Side-chain substitutions in a minibinder against an Acinetobacter DUF1311 protein

The starting design was a helical minibinder of 91 residues, modelled with its second helix lying against a DUF1311 domain-containing protein from Acinetobacter.

Target sequence: MKKLMVTSSLLILGLQAAYADSKVSNQYTICMNKAGNTATMVQCLSNETARQDARLNKAYNGLISKQSKTRKQELQTAQRLWIKYRDANCKFYLDPNGGTIAQVKSANCVMNETLKRANELENLASL

Starting binder sequence: MSAEEIVEAAQKKMRELFEAGVEKLNNSSDEEKLIVIYFKTSHQLTQTFFDAVEELAKKGSLTEEDVQALKEVLEELLQKIEEEFKKAMSQ

Structure prediction before any mutation:
Amino acid sequence: MKKLMVTSSLLILGLQAAYADSKVSNQYTICMNKAGNTATMVQCLSNETARQDARLNKAYNGLISKQSKTRKQELQTAQRLWIKYRDANCKFYLDPNGGTIAQVKSANCVMNETLKRANELENLASL
Amino acid sequence: MSAEEIVEAAQKKMRELFEAGVEKLNNSSDEEKLIVIYFKTSHQLTQTFFDAVEELAKKGSLTEEDVQALKEVLEELLQKIEEEFKKAMSQ
């Protein structure tokens, strides 16, 4: 049990990005392998965020459709707070003095947070 | 390939990718190129990990011990490539 737990060492900045669930698309992998500049990398991340957002919304709609009125409201509140958390957290990565790496880090934060939430909602929907 | 061979091949591939990444970092002084090398190498290391886990799962051979062995190498090399990247950026 404990050996399967994600350790705190996976919270090191590079490891957080690396341990995002294996459900990144093949299109993202191809895009990143071809990327030759940071603008292209940000585009790869943005496009994958859109794909992961679609996954998230599908899982959310499936989960919410199964809930009572009170539970729907609780899930809606959680989702609104999660969106605010993601945006604020990933904006913090966009250090105004950080140059182009800050842009890549912020985009990577958004993609990974969206992927993790999609996974979480899919897991909840399968219960 | 056996489960042991899959794990060992993935660990070897990760070390090869790391060494190639370090070589590329050492051969560039351009900040944007350094950023690209760092993120690409990190992506390739991570993808090697997930490819191995998927292969083990398809064979019905996935164990906690194999995942931990792969994860330990991945975590080590991700930390080391970040250190090398920071060093290259400060030059």
């Amino acid at each position: 049990m404990k050996k399967l737990m994600v350790t705190s060492s996976l919270l090191i900045l590079g490891l957080q990005a690396a341990y995002a669930d294996s459900k990144v698309s093949n299109q993202y992998t191809i895009c990143m392998n071809k990327a030759g500049n940071t603008a292209t990398m940000v585009q790869c991340l943005s496009n994958e965020t859109a794909r992961q957002d679609a996954r998230l919304n599908k899982a959310y709609n499936g989960l919410i459709s199964k809930q009572s009125k009170t539970r729907k409201q609780e899930l809606q509140t959680a989702q609104r707070l999660w969106i605010k958390y993601r945006d604020a957290n990933c904006k913090f990565y966009l250090d105004p003095n950080g140059g182009t790496i800050a842009q890549v880090k912020s985009a990577n934060c958004v993609m990974n947070e969206t992927l993790k939430r999609a996974n979480e909602l899919e897991n909840l929907a399968s219960l | 390939m056996s489960a042991e061979e899959i794990v060992e091949a993935a660990q070897k591939k990760m070390r090869e990718l790391f060494e190639a990444g370090v070589e590329k970092l050492n051969n560039s002084s351009d900040e944007e190129k350094l950023i690209v090398i760092y993120f690409k190498t990190s992506h390739q290391l991570t993808q090697t990990f997930f490819d191995a886990v998927e292969e083990l799962a398809k064979k019905g051979s996935l164990t906690e011990e194999d995942v931990q062995a792969l994860k330990e190498v991945l975590e080590e090399l991700l930390q080391k490539i970040e250190e090398e990247f920071k060093k290259a950026m400060s030059q």

Near the beginning of helix 2, the binder's Glu32 hydrogen-bonded to target Thr38. Binder Ile35, Val36 and Phe39 covered a largely nonpolar target patch that included Thr38, Met41, Ile101 and Val104, with Phe85 reaching in from helix 3. Farther along, binder Lys40 bonded to the target backbone, His43 lay against target Tyr28 and Met32, and Phe49 and Phe50 met target Tyr19.

All structures here were predicted, and every effect on binding was a computational judgment drawn from a model's rating of the interface, with nothing measured. Each step was made on the best design up to that point, called the template.

1. H43I with K71I scored below the template. Binder His43 had rested on target Tyr28 and Met32, while Lys71, on helix 3, only grazed target Val6. The variant could not be placed reliably, so its contacts were unknown. A branched isoleucine may have been a poor replacement for a flat ring at 43, though the two substitutions were not separated. Neither was kept.

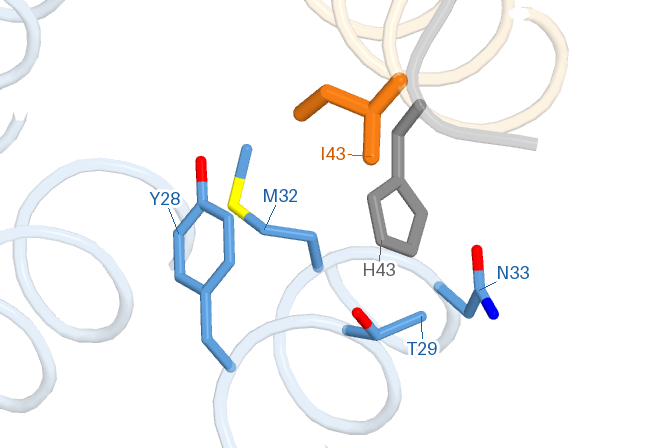
H43I beside target Tyr28, Thr29 and Met32, with the old side chain in gray, the new one in orange and target residues in blue. Only one of the repeated predictions is pictured each time, with dashes for its possible hydrogen bonds; only those that persist from model to model count as bonds in the text.

2. The pair E32H and E75A was computed to be unfavorable. Binder Glu32 had leaned on target Asn37 and hydrogen-bonded to both the backbone and side chain of target Thr38, whereas Glu75 on helix 3 had no consistent partner. No dependable pose emerged, but losing the carboxylate at 32, which can accept hydrogen bonds through both oxygens, seemed the likelier cause. The template stayed as it was.

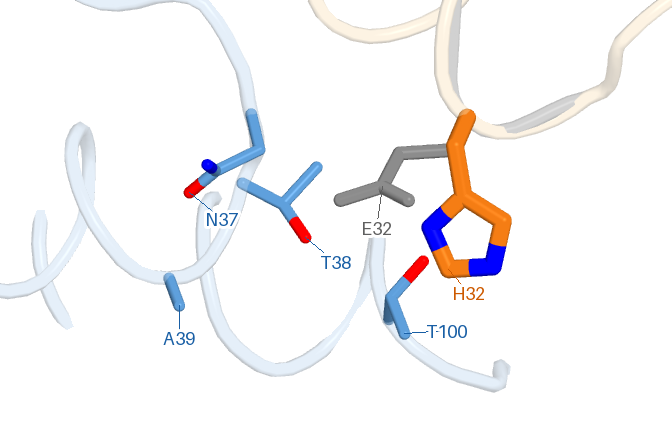
E32H overlaid on the template's pose, near target Asn37 and Thr38.

3. F49L and K71F together scored about level with the template. Binder Phe49 had touched target Tyr19, a contact the smaller leucine did not maintain. On helix 3, the new Phe71 settled against target Leu15, where the lysine had only brushed target Val6. One hydrophobic contact may have paid for the other, or neither mattered much. The pair was not carried forward.

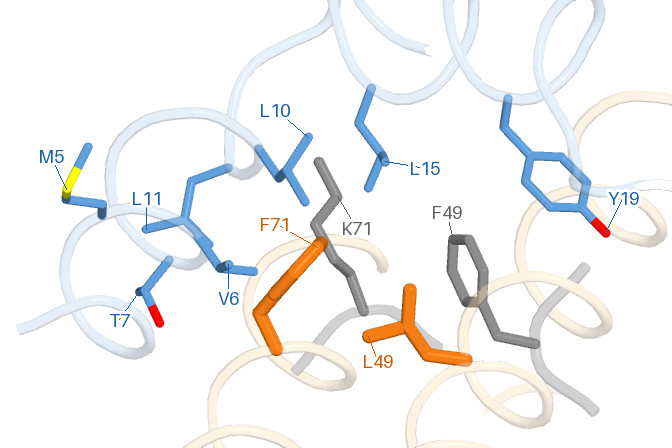
K71F and F49L with target residues including Val6, Leu15 and Tyr19.

4. With E32L and Q47Y, the design scored far below the template. Leucine at binder position 32 could not reproduce the glutamate's hydrogen bonds to target Thr38. Binder Gln47 had only skimmed target Val24 and Thr29, and tyrosine added considerable bulk there. The model found no convincing arrangement, so either substitution could have contributed, and both were dropped.

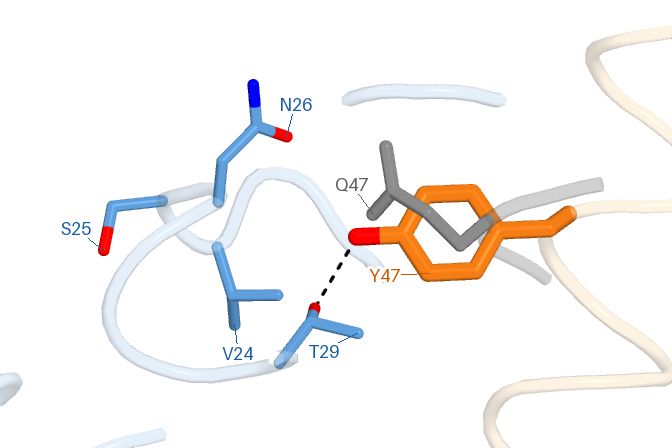
Q47Y near target Val24, Ser25, Asn26 and Thr29.

5. E32L paired with L78F was computed to be strongly unfavorable. Binder Leu78, on helix 3, had made no lasting contact with the target, and the variant's placement was uncertain. A second large drop involving E32L pointed toward the lost bonds to target Thr38, although a larger side chain at 78 might also have disturbed the binder's own packing. The template was retained.

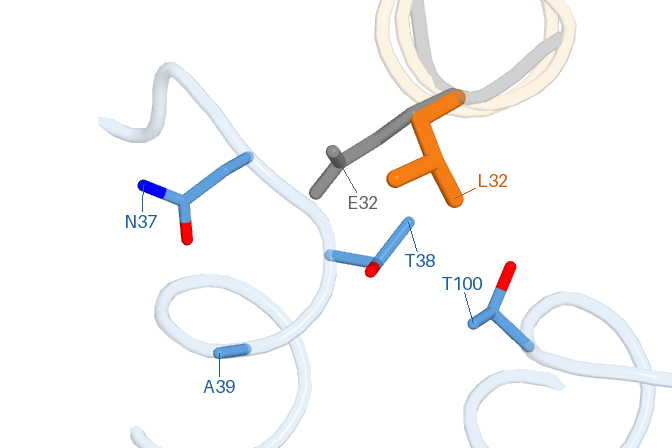
E32L superimposed on the template's pose, beside target Asn37, Thr38 and Thr100.

6. L78I plus F85M left the outcome essentially unchanged. Binder position 78 stayed out of the interface, and Met85 lay against target Ile101 as the phenylalanine had, suggesting that a flexible nonpolar chain could do the ring's job. A salt bridge also appeared between binder Glu82 and target Lys105, with no net benefit. The starting design remained the template.

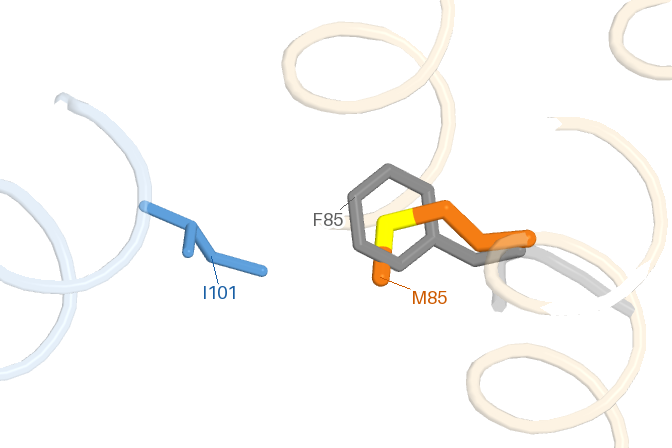
F85M next to target Ile101, with the old binder laid onto the new pose.

7. The substitutions E32N and H43N scored below the template and were discarded. They altered two binder contact points at once, the one on target Asn37 and Thr38 and the one on target Tyr28 and Met32. Asparagine can hydrogen-bond, but it lacks both the glutamate's charge and the histidine's ring surface. Without a trustworthy pose, either loss was a plausible explanation.

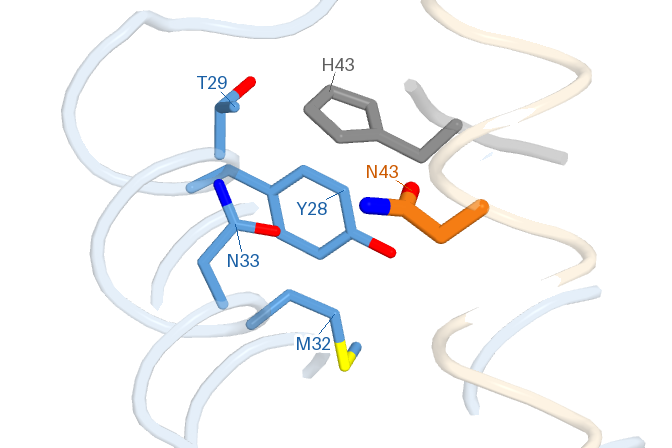
H43N with target Tyr28, Thr29, Met32 and Asn33.

8. Combining I35H, K40Y and F50L was computed to be highly unfavorable. Binder Ile35 had sat on target Thr38 and Ile101, Lys40 had bonded to the backbone of target Asn33 and Ala35, and Phe50 had touched target Tyr19 and Ser22. The new contacts could not be established. A polar ring on the nonpolar patch and the loss of the lysine's bonds were both reasonable suspects, and none of the three substitutions was kept.

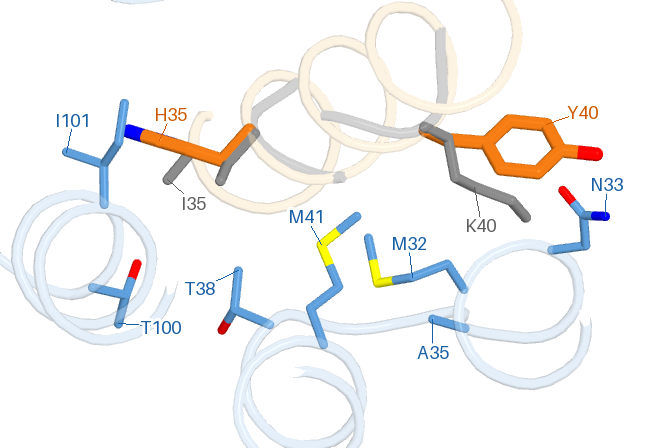
K40Y and I35H placed on the template's pose, among target Asn33, Ala35, Thr38 and Ile101.

9. H43F with Q47K scored above the template. Binder Phe43 kept the histidine's contacts with target Tyr28 and Met32 and added Thr29. Binder Lys47 also rested on that threonine, which the glutamine had hardly reached, and the pose shifted. A larger, more hydrophobic ring plausibly suited the tyrosine and methionine surface, while lysine offered a long aliphatic stem for packing. The gain belonged to the pair, and both entered the template.

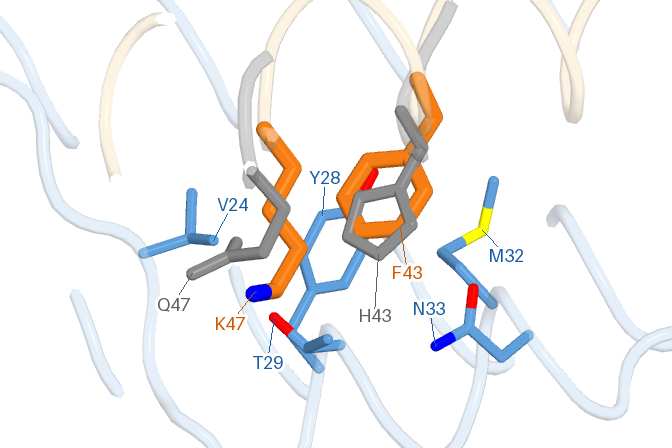
H43F and Q47K against target Tyr28, Thr29 and Met32.

10. E32S and K40Y scored far below the new template and were not adopted. Binder Glu32 had still been bonded to target Thr38, and binder Lys40 to the backbone of target Asn33 and Ala35. The variant had no reliable pose. Serine was probably too short to replace the acid, and a rigid tyrosine was unlikely to put a donor where the lysine's amino group had been.

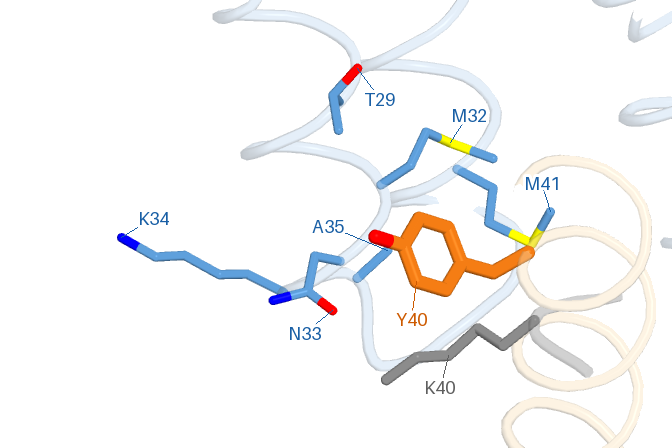
K40Y near target Met32, Asn33 and Ala35.

11. The combination of K40L, F43Y and E54K was computed to be strongly unfavorable. Leucine removed the binder's donor to the backbone of target Asn33 and Ala35, and tyrosine added a hydroxyl to the ring facing target Tyr28 and Met32. Binder Glu54 had formed a salt bridge with target Lys23, so reversing its charge may have introduced repulsion. The prediction was too uncertain to distinguish these effects, and the template stood.

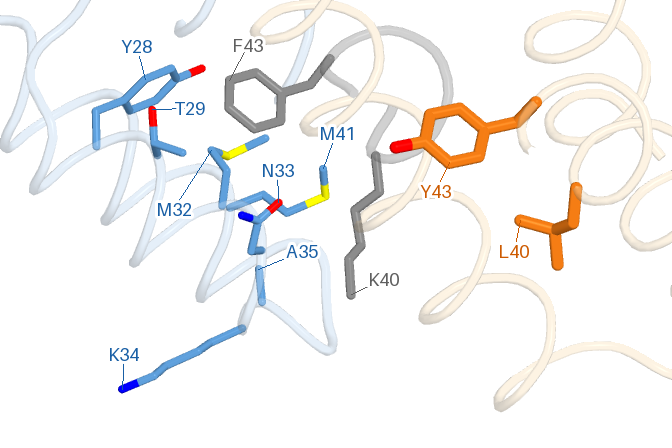
K40L and F43Y overlaid on the template's pose, with target Tyr28, Met32, Asn33 and Ala35.

12. K40T alongside F43Y scored far below the template. Binder Glu54 was intact this time, so a large drop did not require the charge reversal. Threonine likely lacked the reach to bond to the backbone of target Asn33 and Ala35, though no clear pose was available to confirm it. Because F43Y again came with a substitution at 40, its own cost remained unknown. Both were set aside.

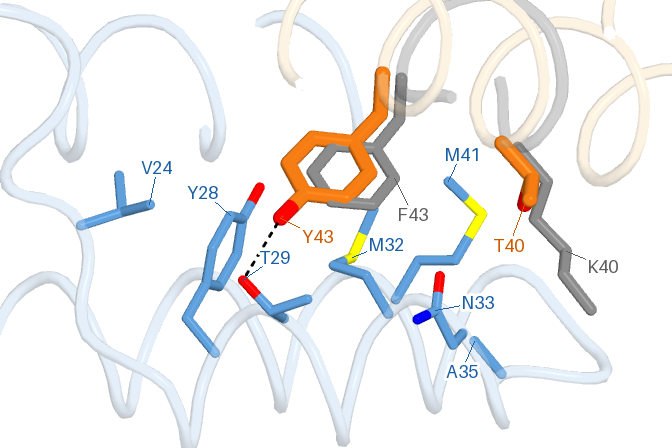
F43Y and K40T beside target Tyr28, Thr29, Met32 and Asn33.

13. Together, K40H, Q44S and E54M were computed to be very unfavorable, and the template was kept. Binder Gln44 had made only glancing contact with target Asn33, while methionine at 54 gave up the charge that paired with target Lys23. The variant's placement was unresolved. Another large drop on replacing binder Lys40 suggested that histidine, shorter and mostly neutral, could not serve the target's backbone carbonyls as lysine had.

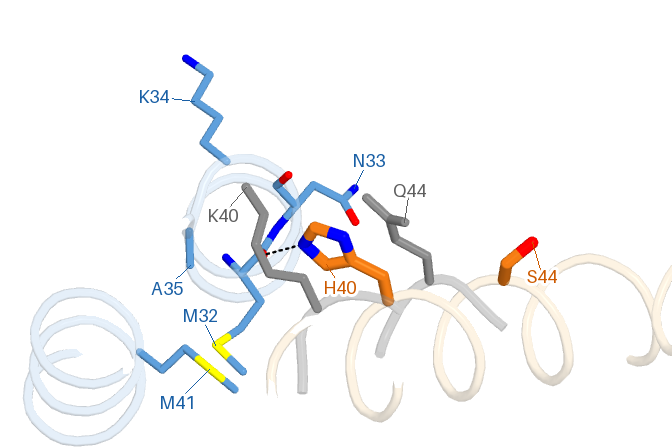
K40H and Q44S near target Asn33, Lys34 and Ala35.

14. E32R with K58Q put the design far below the template. Binder Lys58 had no regular contact with the target, which made position 32 the likelier source. Arginine brought a long, positive hydrogen-bond donor to a site where the glutamate had apparently been accepting bonds from target Thr38. No credible pose resulted, and neither substitution went forward.

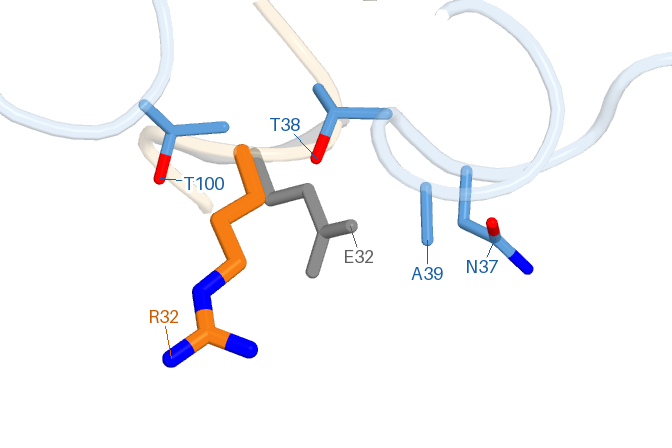
E32R laid onto the template's pose, by target Asn37, Thr38 and Ala39.

15. The pairing of V36H and T46V was computed to be sharply unfavorable and was rejected. Binder Val36 had nestled against target Gly36, Asn37, Thr38 and Met41, whereas binder Thr46 had no persistent contact. The model could not position the variant with confidence. The simplest reading was that a larger, polar ring did not fit where the valine had approached the target's loop so closely.

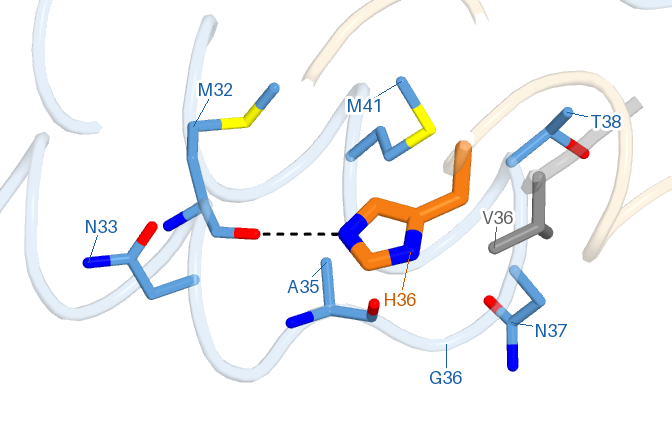
V36H among target Gly36, Asn37, Thr38 and Met41.

16. E32D and S61E were computed to be favorable. Binder Asp32 preserved the glutamate's packing against target Asn37 and Thr38, along with the hydrogen bonds to that threonine's backbone and side chain. The pose shifted, and binder Ile35 gained contact with target Thr100. Position 61, in a binder loop, had no stable target contact before or after. The shorter acid may have drawn this end of the helix closer, although it was not tested alone. Both substitutions joined the template.

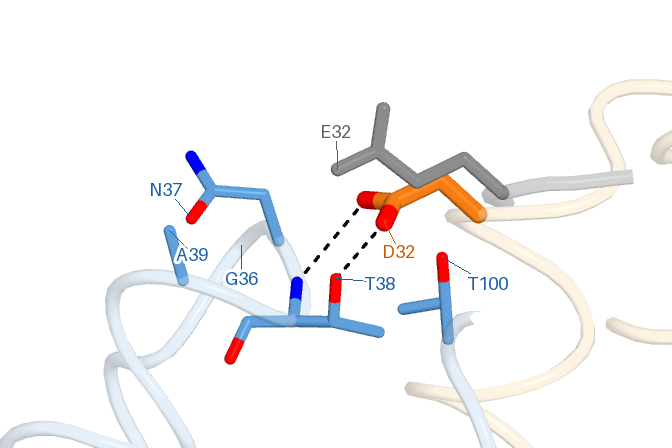
E32D with target Asn37, Thr38 and Thr100.

17. A variant carrying L62V, K71H and F85Q scored below the template. In a shifted pose, binder Val62 picked up a faint contact with target Leu15, while binder position 71 lost an equally faint one. Binder Gln85 scarcely reached target Ile101, which the phenylalanine had covered. Since methionine had been tolerated at 85, the loss of nonpolar packing there was a plausible cause. The template did not change.

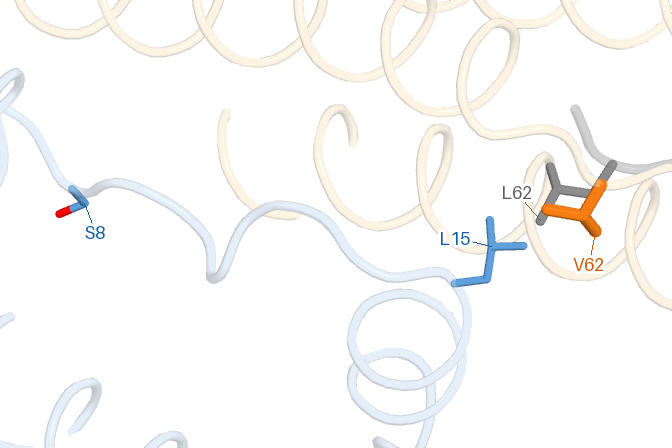
L62V near target Ser8 and Leu15.

18. L17H, K40R and F50D together scored above the template. Binder Arg40 kept the backbone bond to target Ala35 and the packing on Asn33, lost the bond to the Asn33 backbone, and added contact with target Met32. Like lysine, it offered a long, positively charged donor. Binder Asp50 lay against target Lys23, whereas the phenylalanine had met target Tyr19 and Ser22; the opposite charges may have helped, though no salt bridge was seen. Position 17 on helix 1 stayed out of the interface. As the pose shifted, binder Val53 and Leu62 gained target Tyr19, binder Ala57 gained target Gln16, and binder Val36 lost target Gly36. No single substitution could be credited, and all three were kept.

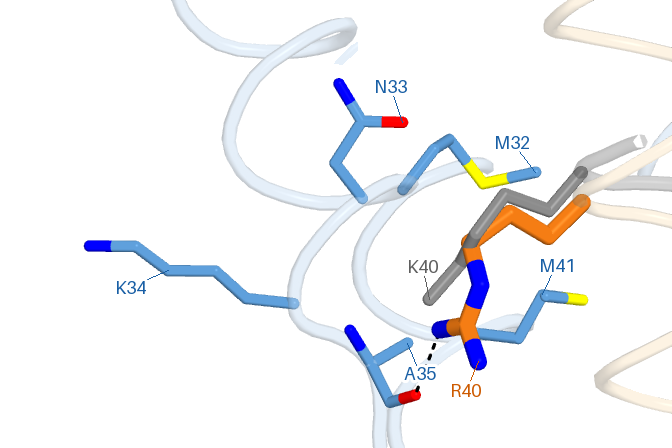
K40R beside target Met32, Asn33 and Ala35.

The design from step 18 was the best overall. It carried L17H, E32D, K40R, H43F, Q47K, F50D and S61E, scored far above the starting design, and had a confidently predicted interface.

Final binder sequence: MSAEEIVEAAQKKMREHFEAGVEKLNNSSDEDKLIVIYFRTSFQLTKTFDDAVEELAKKGELTEEDVQALKEVLEELLQKIEEEFKKAMSQ

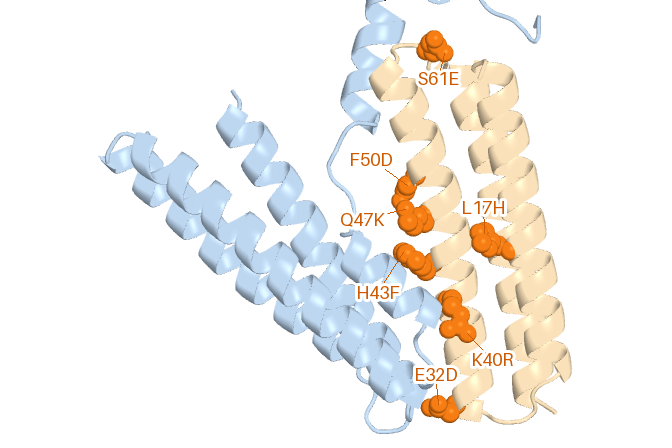
The whole final complex, with the target in pale blue, the binder in pale orange and the side chains that differ from the start as orange spheres.

For this target, the predictions favored an interface carried by binder helix 2, with polar anchors at 32 and 40 flanking a nonpolar center. At 32 they favored a carboxylate bonded to target Thr38, with aspartate in the best design. At 40 they favored a long, positive donor, lysine or arginine, reaching the target backbone at Ala35. Between the anchors, binder Ile35, Val36 and Phe39 covered the patch around target Met41 and Ile101, although Phe39 was never varied. The preferred designs also put Phe43 and Lys47 on the target helix bearing Tyr28, Thr29 and Met32, and kept a nonpolar side chain at 85 against target Ile101.

The far end of the interface appeared more adaptable. Aliphatic binder residues Val53, Leu62 and Val67 ended up covering target Tyr19 in place of the original aromatic rings, and an acid at 50 sat beside target Lys23. The predictions disfavored designs with a neutral or positive residue at 32, a shorter or aromatic one at 40, histidine at 35 or 36, isoleucine or asparagine at 43, or glutamine at 85. Since every step combined substitutions, the recurring patterns at 32 and 40 were the best supported of these preferences.